The target, large ribosomal subunit protein uL22 from the Microgenomates group: MQVKAEAKYLPISPRKVRLVADLIRGKSMGESLVLLENIPKKGAYFLKKLIYSASANAVNNLNLKEENLVVNQLLVDEGPRVKRMDKSHGARFNRGIIRKRTSHVKVILEERKNK

The starting nanobody: QVQLQESGGGLVQAGGSLRLSCAASGTIDDAISEGWYRQAPGKEREFVAAIDFFDNTNYADSVKGRFTISRDNAKNTVYLQMNSLKPEDTAVYYCAVTLGFSRRFRLYIYWGQGTQVTVSS

Modelled complex:
């Protein structure tokens, strides 16, 4: 049985998210969360929240056991760029527009009947 | 500690509508989702609906298409719009916040006090 959750318009580039996603793809939910806890990056923060969201649905709605869940897939797609004014140089000069990349991420947890 | 305050329950005829509200006081840094559970007399508490940090929504099969969960972050309030109510929906409805603890890989649910919804035939 598979359970999914998605996060759209995350304020982080797909490349940065994929670096973190590659570390946890295929691991148990528990192993994934331990790894993510020790990574001080935006990608780890959002992926941790996303995995917990999928697991909450699995446990609360489908009555699955947390210990049986595996991160089966992490799909990272490019989202639209978001315009932002660069105010780090003060308001005294016209500032350029910074276009920030965004990401769409989908997690698919799978229940494994483990030994 | 967070406090959850439900409102909007009451008596309604079958086919009618109610809107439940759950206001949260304080901030919850570890919150994963916010939602609603219900408990009918003589039955176990069951999941109704939830909305997560990313606005994903999940519904119990018994309420899909009839109930809609939403959130107003400016008011720290979660709503449950209940349409096409049936006598089977009669229950105490509890607001709940689901927390995740990364160190323990455990989910915990904080509960409100509950609000009665009674649907007459």
């Amino acid at each position: 049985m598979q359970v999914k959750a998605e996060a759209k318009y995350l304020p982080i580039s797909p490349r940065k998210v994929r670096l973190v996603a590659d570390l946890i793809r295929g691991k148990s939910m528990g192993e994934s969360l331990v790894l993510l806890e020790n990574i001080p990056k935006k990608g780890a923060y959002f992926l941790k929240k996303l995995i917990y969201s999928a697991s909450a649905n699995a446990v609360n709605n489908l009555n699955l056991k947390e210990e049986n869940l595996v991160v089966n897939q992490l799909l990272v797609d490019e989202g639209p760029r978001v315009k932002r004014m660069d105010k780090s140089h003060g308001a005294r000069f016209n500032r350029g527009i910074i276009r920030k990349r965004t990401s769409h991420v989908k997690v698919i947890l799978e229940e494994r009947k483990n030994k | 500690q967070v406090q959850l305050q439900e409102s909007g329950g009451g008596l309604v005829q079958a086919g009618g509508s109610l809107r439940l509200s759950c206001a949260a006081s304080g901030t919850i840094d570890d919150a994963i989702s916010e939602g609603w559970y219900r408990q009918a007399p003589g039955k176990e508490r069951e999941f109704v609906a939830a909305i997560d940090f990313f606005d994903n929504t999940n519904y119990a099969d018994s309420v899909k298409g009839r109930f809609t969960i939403s959130r107003d972050n400016a008011k720290n309030t979660v709503y449950l719009q209940m349409n096409s109510l049936k006598p089977e929906d009669t229950a105490v409805y509890y607001c709940a916040v689901t927390l995740g603890f990364s160190r323990r890989f455990r989910l915990y649910i904080y509960w409100g006090q509950g609000t009665q919804v009674t649907v007459s035939s």

The site is mostly helical, taking in target residues Leu33 to Glu37, Tyr45 to Asn61, and Glu66, with strand residues between Ala5 and Leu10 alongside. Numbering runs sequentially along each chain, and residues are the binder's unless assigned to the target. All structures and outcomes here come from computed predictions, with nothing measured. Each variant is built on the working design, the best so far, and compared with it.

Problem: What does lysine in place of Tyr108, in CDR3, do?

Solution: It is predicted to be neutral, so the working design stands. Neither side chain holds a steady contact with the target.

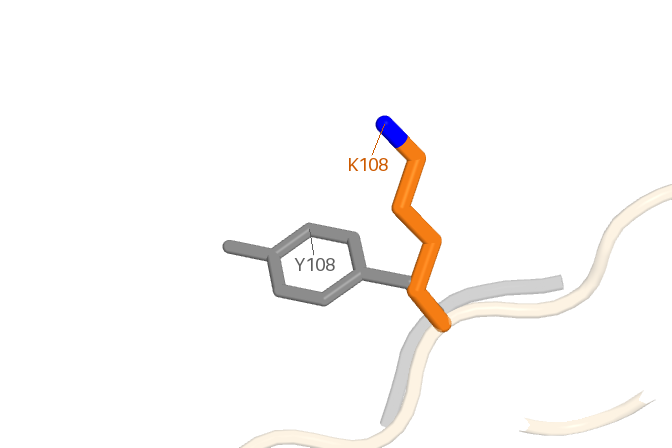
Lysine in place of Tyr108, with old side chains gray, new ones orange and target residues blue, though none is near enough to appear here. Dashes in these pictures mark polar contacts in a single prediction; the discussion ignores those that don't recur across predictions.

Problem: What about leucine in place of Ala31 (CDR1), isoleucine in place of Thr57 (CDR2) and proline in place of Ser102 (CDR3)?

Solution: The modelled interaction gets stronger, and all three are kept. Leu31 retains the backbone hydrogen bond to target Lys49, while Ile57 makes no steady contact. Pro102 trades serine's hydrogen bonds to target Glu37 and Tyr52 for packing against that tyrosine. Proline may stiffen the loop, but no mutation can be credited alone.

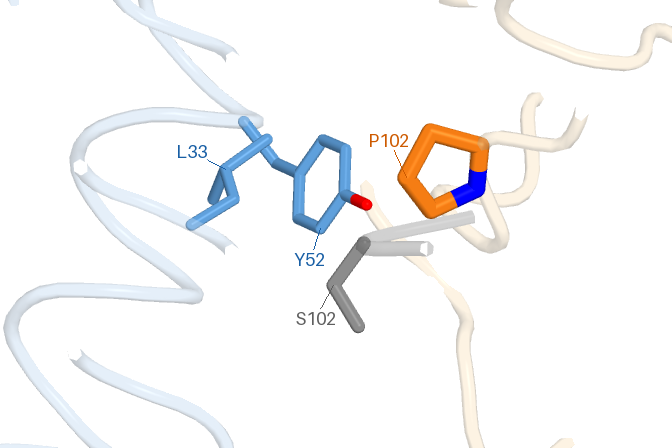
Proline in place of Ser102 near target Leu33 and Tyr52, with the old binder overlaid on the new pose.

Problem: How does aspartate in place of Leu107, in CDR3, fare?

Solution: Predicted affinity is lower. Leucine lies against target Tyr52, Ala56, Val59 and Glu66, and hydrogen-bonds to Glu66 through its backbone. Aspartate keeps none of this, and the pose shifts. A charge probably suits this largely nonpolar patch poorly.

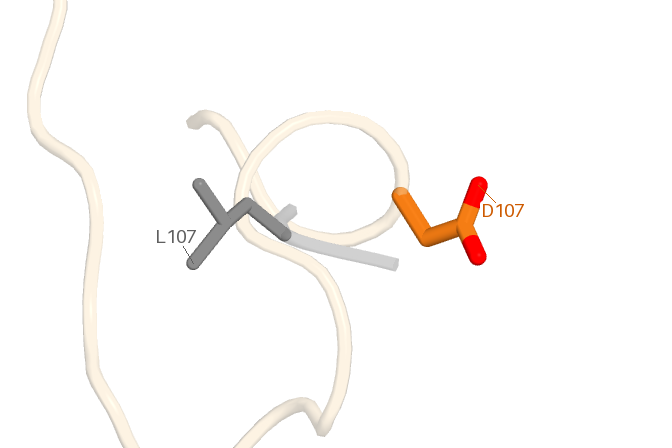
Aspartate in place of Leu107, with the old binder overlaid on the new pose.

Problem: What follows from tyrosine in place of Leu31, leucine in place of Phe54 (CDR2) and isoleucine in place of Phe105 (CDR3)?

Solution: This is expected to be a far weaker binder. Its placement is too uncertain to read contacts from. Phe54 normally nestles among target Ala7, Leu10, Phe46, Lys49 and Leu50, so losing its ring is one possible cause.

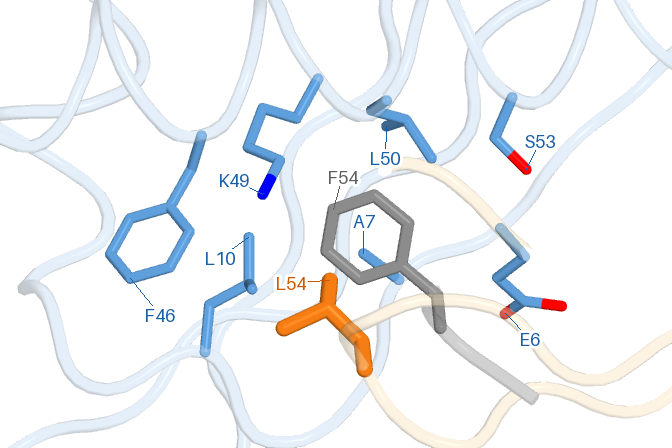
Leucine in place of Phe54, with target Ala7, Leu10, Phe46, Lys49 and Leu50.

Problem: Suppose we put serine in place of Asp29 (CDR1) and glutamate in place of Asp52 (CDR2)?

Solution: The modelled interaction gets much weaker. Position 29 has no steady contact either way. Asp52 rests on target Ser53, whereas the longer glutamate hydrogen-bonds to target Asn61. The bonds from Leu31 to target Lys49 and from Asn58 to target Asn57 disappear, suggesting that the extra length disturbs the fit.

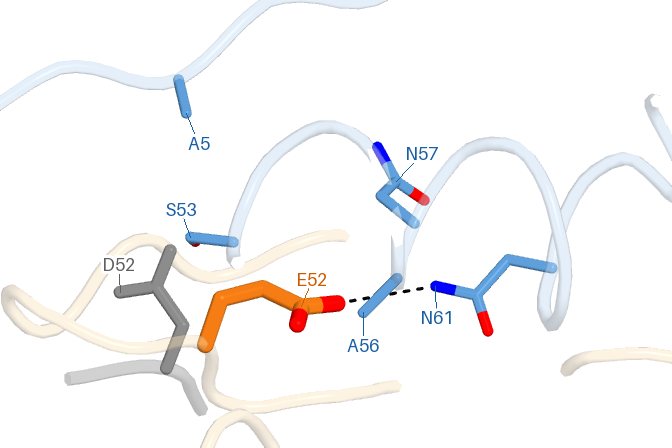
Glutamate in place of Asp52, with target Ser53, Asn57 and Asn61.

Problem: What is the effect of alanine in place of Asn56, in CDR2?

Solution: The mutation is predicted to be deleterious. Asparagine packs against target Glu6 and hydrogen-bonds to its backbone. Alanine only grazes that residue and has no amide to offer, which probably loosens the hold on the strand.

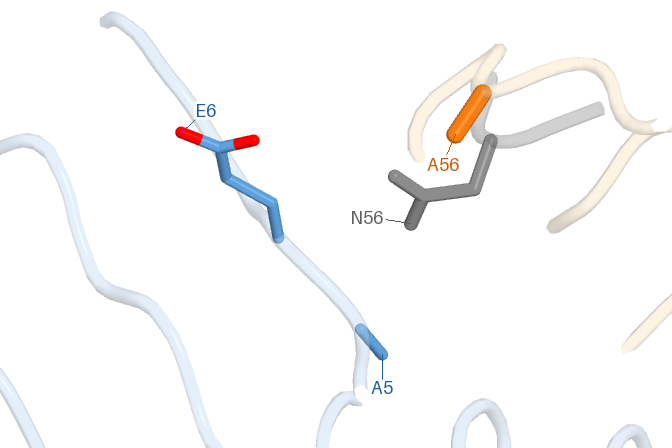
Alanine in place of Asn56, beside target Ala5 and Glu6.

Problem: And alanine in place of Leu31, with lysine in place of Tyr108?

Solution: Predicted affinity drops. Ala31 loses the backbone bond to target Lys49, which Asp30 picks up, and Lys108 remains unengaged. Because the lysine looked neutral earlier, suspicion falls on position 31, though the contacts do not show why leucine would be preferred.

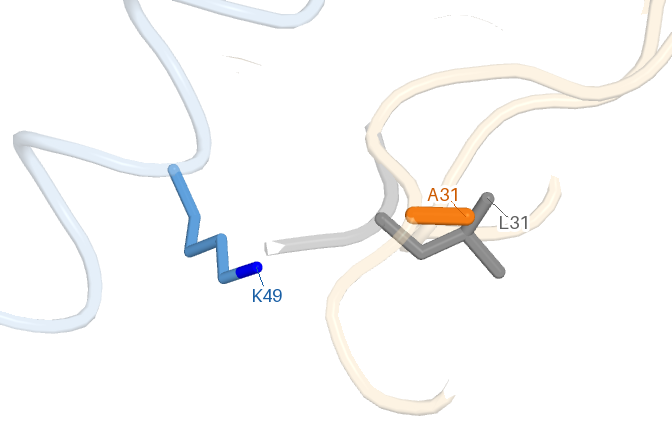
Alanine in place of Leu31, beside target Lys49.

Problem: What comes of phenylalanine in place of Leu31, valine in place of Ser33 (CDR1) and glutamine in place of Asn58 (CDR2)?

Solution: A weaker binder is expected. Val33 gains packing against target Ala56, but Phe31 loses the bond to target Lys49 and Gln58 the bond to target Asn57. Either loss could outweigh the gain.

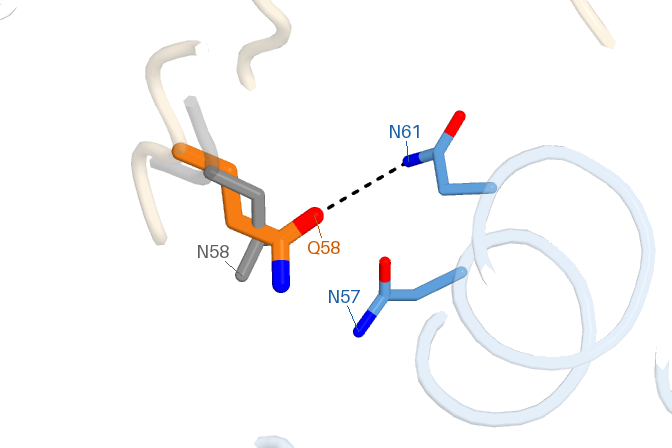
Glutamine in place of Asn58, with target Asn57 and Asn61.

Problem: How does asparagine in place of Ile109, in CDR3, compare?

Solution: It is predicted to be beneficial and joins the working design. Isoleucine only brushes target Asn60, while asparagine hydrogen-bonds to it. Pairing amide with amide plausibly explains the gain, even as Pro102 stops packing against target Tyr52.

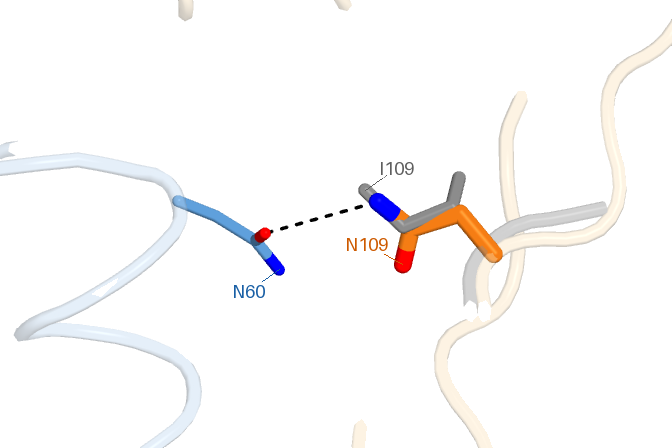
Asparagine in place of Ile109, beside target Asn60.

Problem: What happens with arginine in place of Leu31, aspartate in place of Leu107 and isoleucine in place of Asn109?

Solution: Predicted affinity is far lower. Arg31 preserves the backbone bond to target Lys49, but Asp107 again gives up leucine's contacts, and both position 109 and Thr98 lose their bonds to target Asn60. The changes at 107 and 109 each agree with an earlier single mutation.

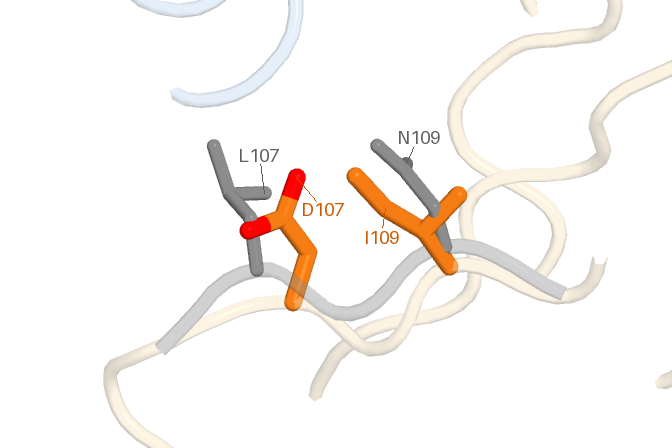
Aspartate in place of Leu107 and isoleucine in place of Asn109, with the old binder overlaid on the new pose.

Problem: What does arginine in place of Phe54 do?

Solution: The modelled interaction weakens sharply. Arginine still touches target Ala7 and finds a hydrogen bond to the backbone of target Lys8, but leaves target Phe46, Lys49 and Leu50. The new bond apparently cannot repay the lost hydrophobic packing.

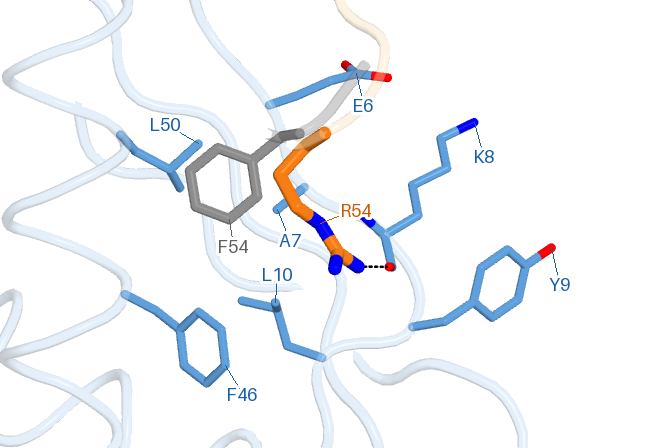
Arginine in place of Phe54, with target Ala7, Lys8, Phe46 and Leu50.

Problem: What about tryptophan in place of both Phe54 and Phe105?

Solution: The pair is predicted to be deleterious. Trp54 keeps phenylalanine's partners and adds target Leu10, and Trp105 stays on target Leu33. Asn58 loses its bond to target Asn57, so the bulkier rings may unsettle the fit, but the contacts explain little.

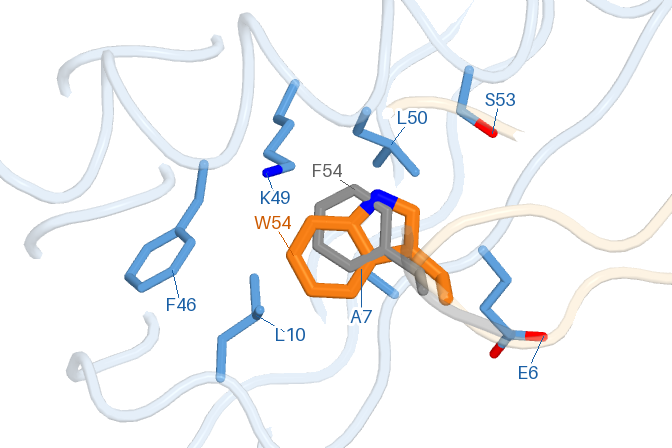
Tryptophan in place of Phe54, among target Ala7, Leu10, Phe46, Lys49 and Leu50.

Problem: How does serine in place of Asp52 fare?

Solution: We expect a weaker binder. Serine hardly reaches target Ser53, Asn58 lets go of target Asn57, and framework Tyr37 stops packing against target Asn60. Together with the glutamate variant, this suggests that aspartate's size suits the spot.

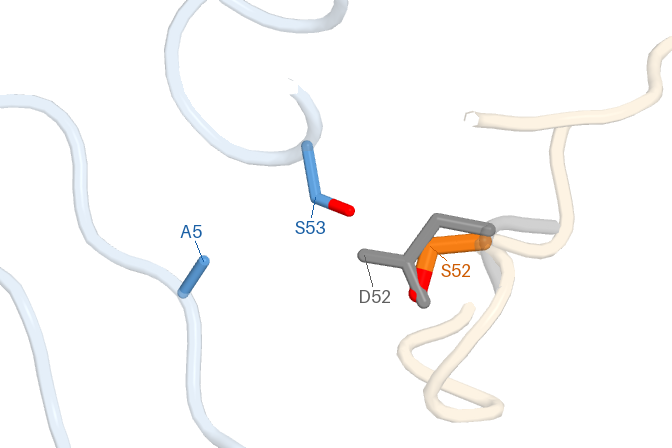
Serine in place of Asp52, with target Ala5 and Ser53.

Problem: Suppose we combine leucine in place of Ser33, asparagine in place of Phe54 and valine in place of Phe105?

Solution: Predicted affinity falls steeply. Leu33 only skims target Ala56, and Asn54 retains just target Ala7. The pose shifts, bringing Val105 against target Met29, Tyr52, Ser55, Ala56 and Glu66. Those new contacts seem not to offset the loss of the ring at 54.

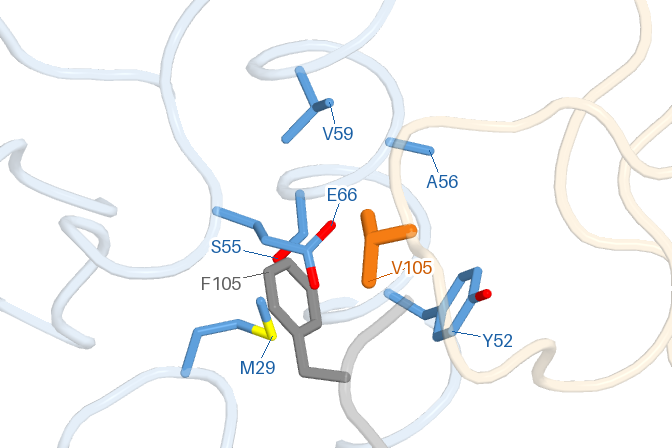
Valine in place of Phe105 among target Met29, Tyr52, Ser55, Ala56 and Glu66, with the old binder overlaid on the new pose.

Problem: What is the effect of isoleucine in place of Phe53, in CDR2?

Solution: The modelled interaction is essentially unchanged, and the mutation is not kept. Phenylalanine touches the target only lightly. Isoleucine packs against target Lys49, but Leu31 loses its bond there, so gains and losses may cancel.

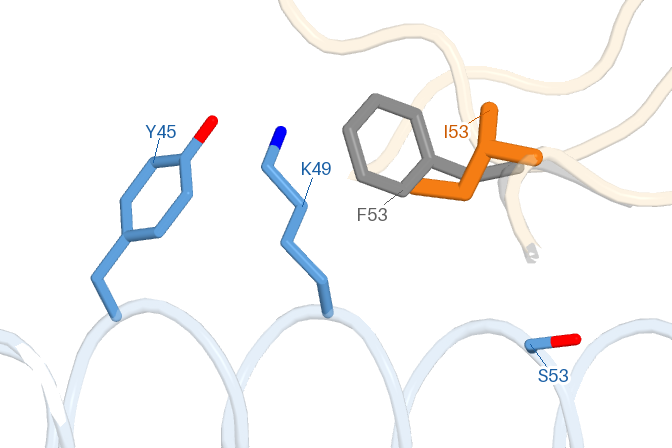
Isoleucine in place of Phe53, with target Tyr45, Lys49 and Ser53.

Problem: What follows from proline in place of both Arg104 and Phe105, in CDR3?

Solution: Predicted affinity is higher, and both enter the working design. Position 104 has no steady contact before or after, while Pro105 extends the packing from target Leu33 to Val34. Pro102 also settles against target Glu37, and Phe54 against target Leu10. The adjacent prolines may hold the loop in a suitable shape, though their contributions cannot be separated.

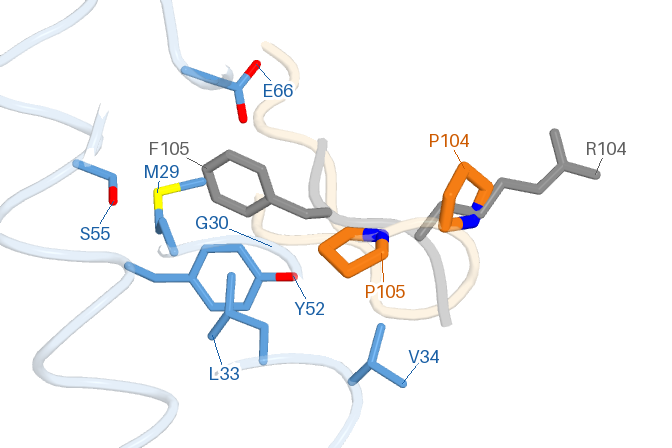
Proline in place of Arg104 and Phe105, with target residues including Leu33, Val34 and Tyr52.

Problem: And methionine in place of Glu34 (CDR1), with lysine in place of Tyr108?

Solution: The variant is predicted to be neutral, leaving the working design as it is. Neither position engages the target steadily with either side chain, which probably explains the tolerance.

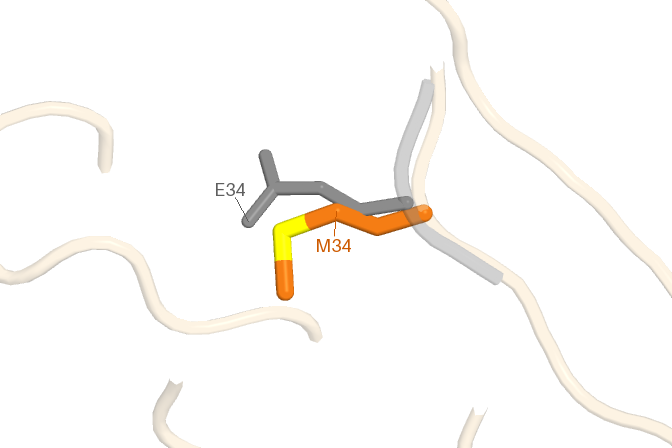
Methionine in place of Glu34, with no target residue near enough to show.

Problem: What comes of glycine in place of Leu31, asparagine in place of Gly100 (CDR3) and isoleucine in place of Asn109?

Solution: A much weaker binder is expected. Gly31 keeps the backbone bond to target Lys49 and Asn100 packs against target Tyr52, but Ile109 forfeits the bond to target Asn60. Moving a glycine may also alter loop flexibility, which contacts do not reveal.

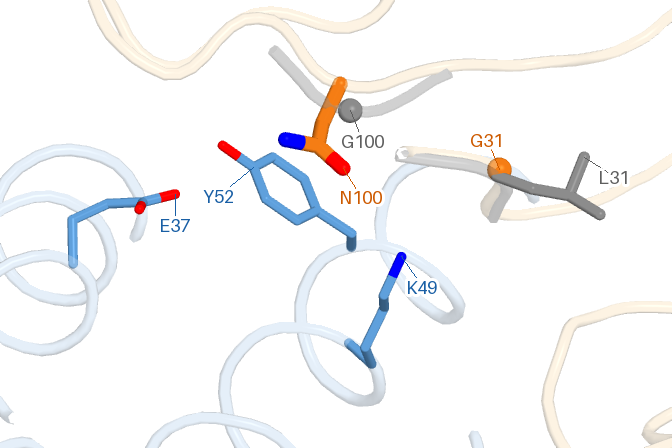
Asparagine in place of Gly100 and glycine in place of Leu31, with target Glu37, Lys49 and Tyr52.

The best design overall carries Leu31, Ile57, Pro102, Pro104, Pro105 and Asn109, and is predicted to bind far more strongly than the start: QVQLQESGGGLVQAGGSLRLSCAASGTIDDLISEGWYRQAPGKEREFVAAIDFFDNINYADSVKGRFTISRDNAKNTVYLQMNSLKPEDTAVYYCAVTLGFPRPPRLYNYWGQGTQVTVSS

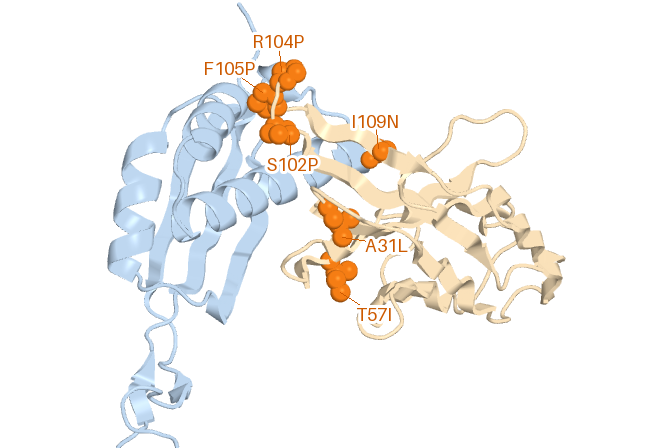
The final complex, with the target pale blue, the binder pale orange and the changed side chains as orange spheres.

What, then, does this target want? The predictions favor two hydrophobic anchors: phenylalanine at 54, among target Ala7, Leu10, Phe46, Lys49 and Leu50, and leucine at 107, against target Tyr52, Ala56 and Val59. Around them they favor short polar side chains: Asp52 on target Ser53, Asn56 at the backbone of target Glu6, Asn58 at target Asn57, and Asn109 joining Tyr37 and Thr98 at target Asn60. They also favor leucine at 31 and a proline-rich CDR3 beside target Leu33, Val34 and Glu37, where Arg103 forms a salt bridge, although those mutations were gained in groups.

Positions 34, 53 and 108 look tolerant of the changes tried. The predictions argue against charged or polar residues at the anchors, against resizing 52, and against removing the amides at 56 and 109.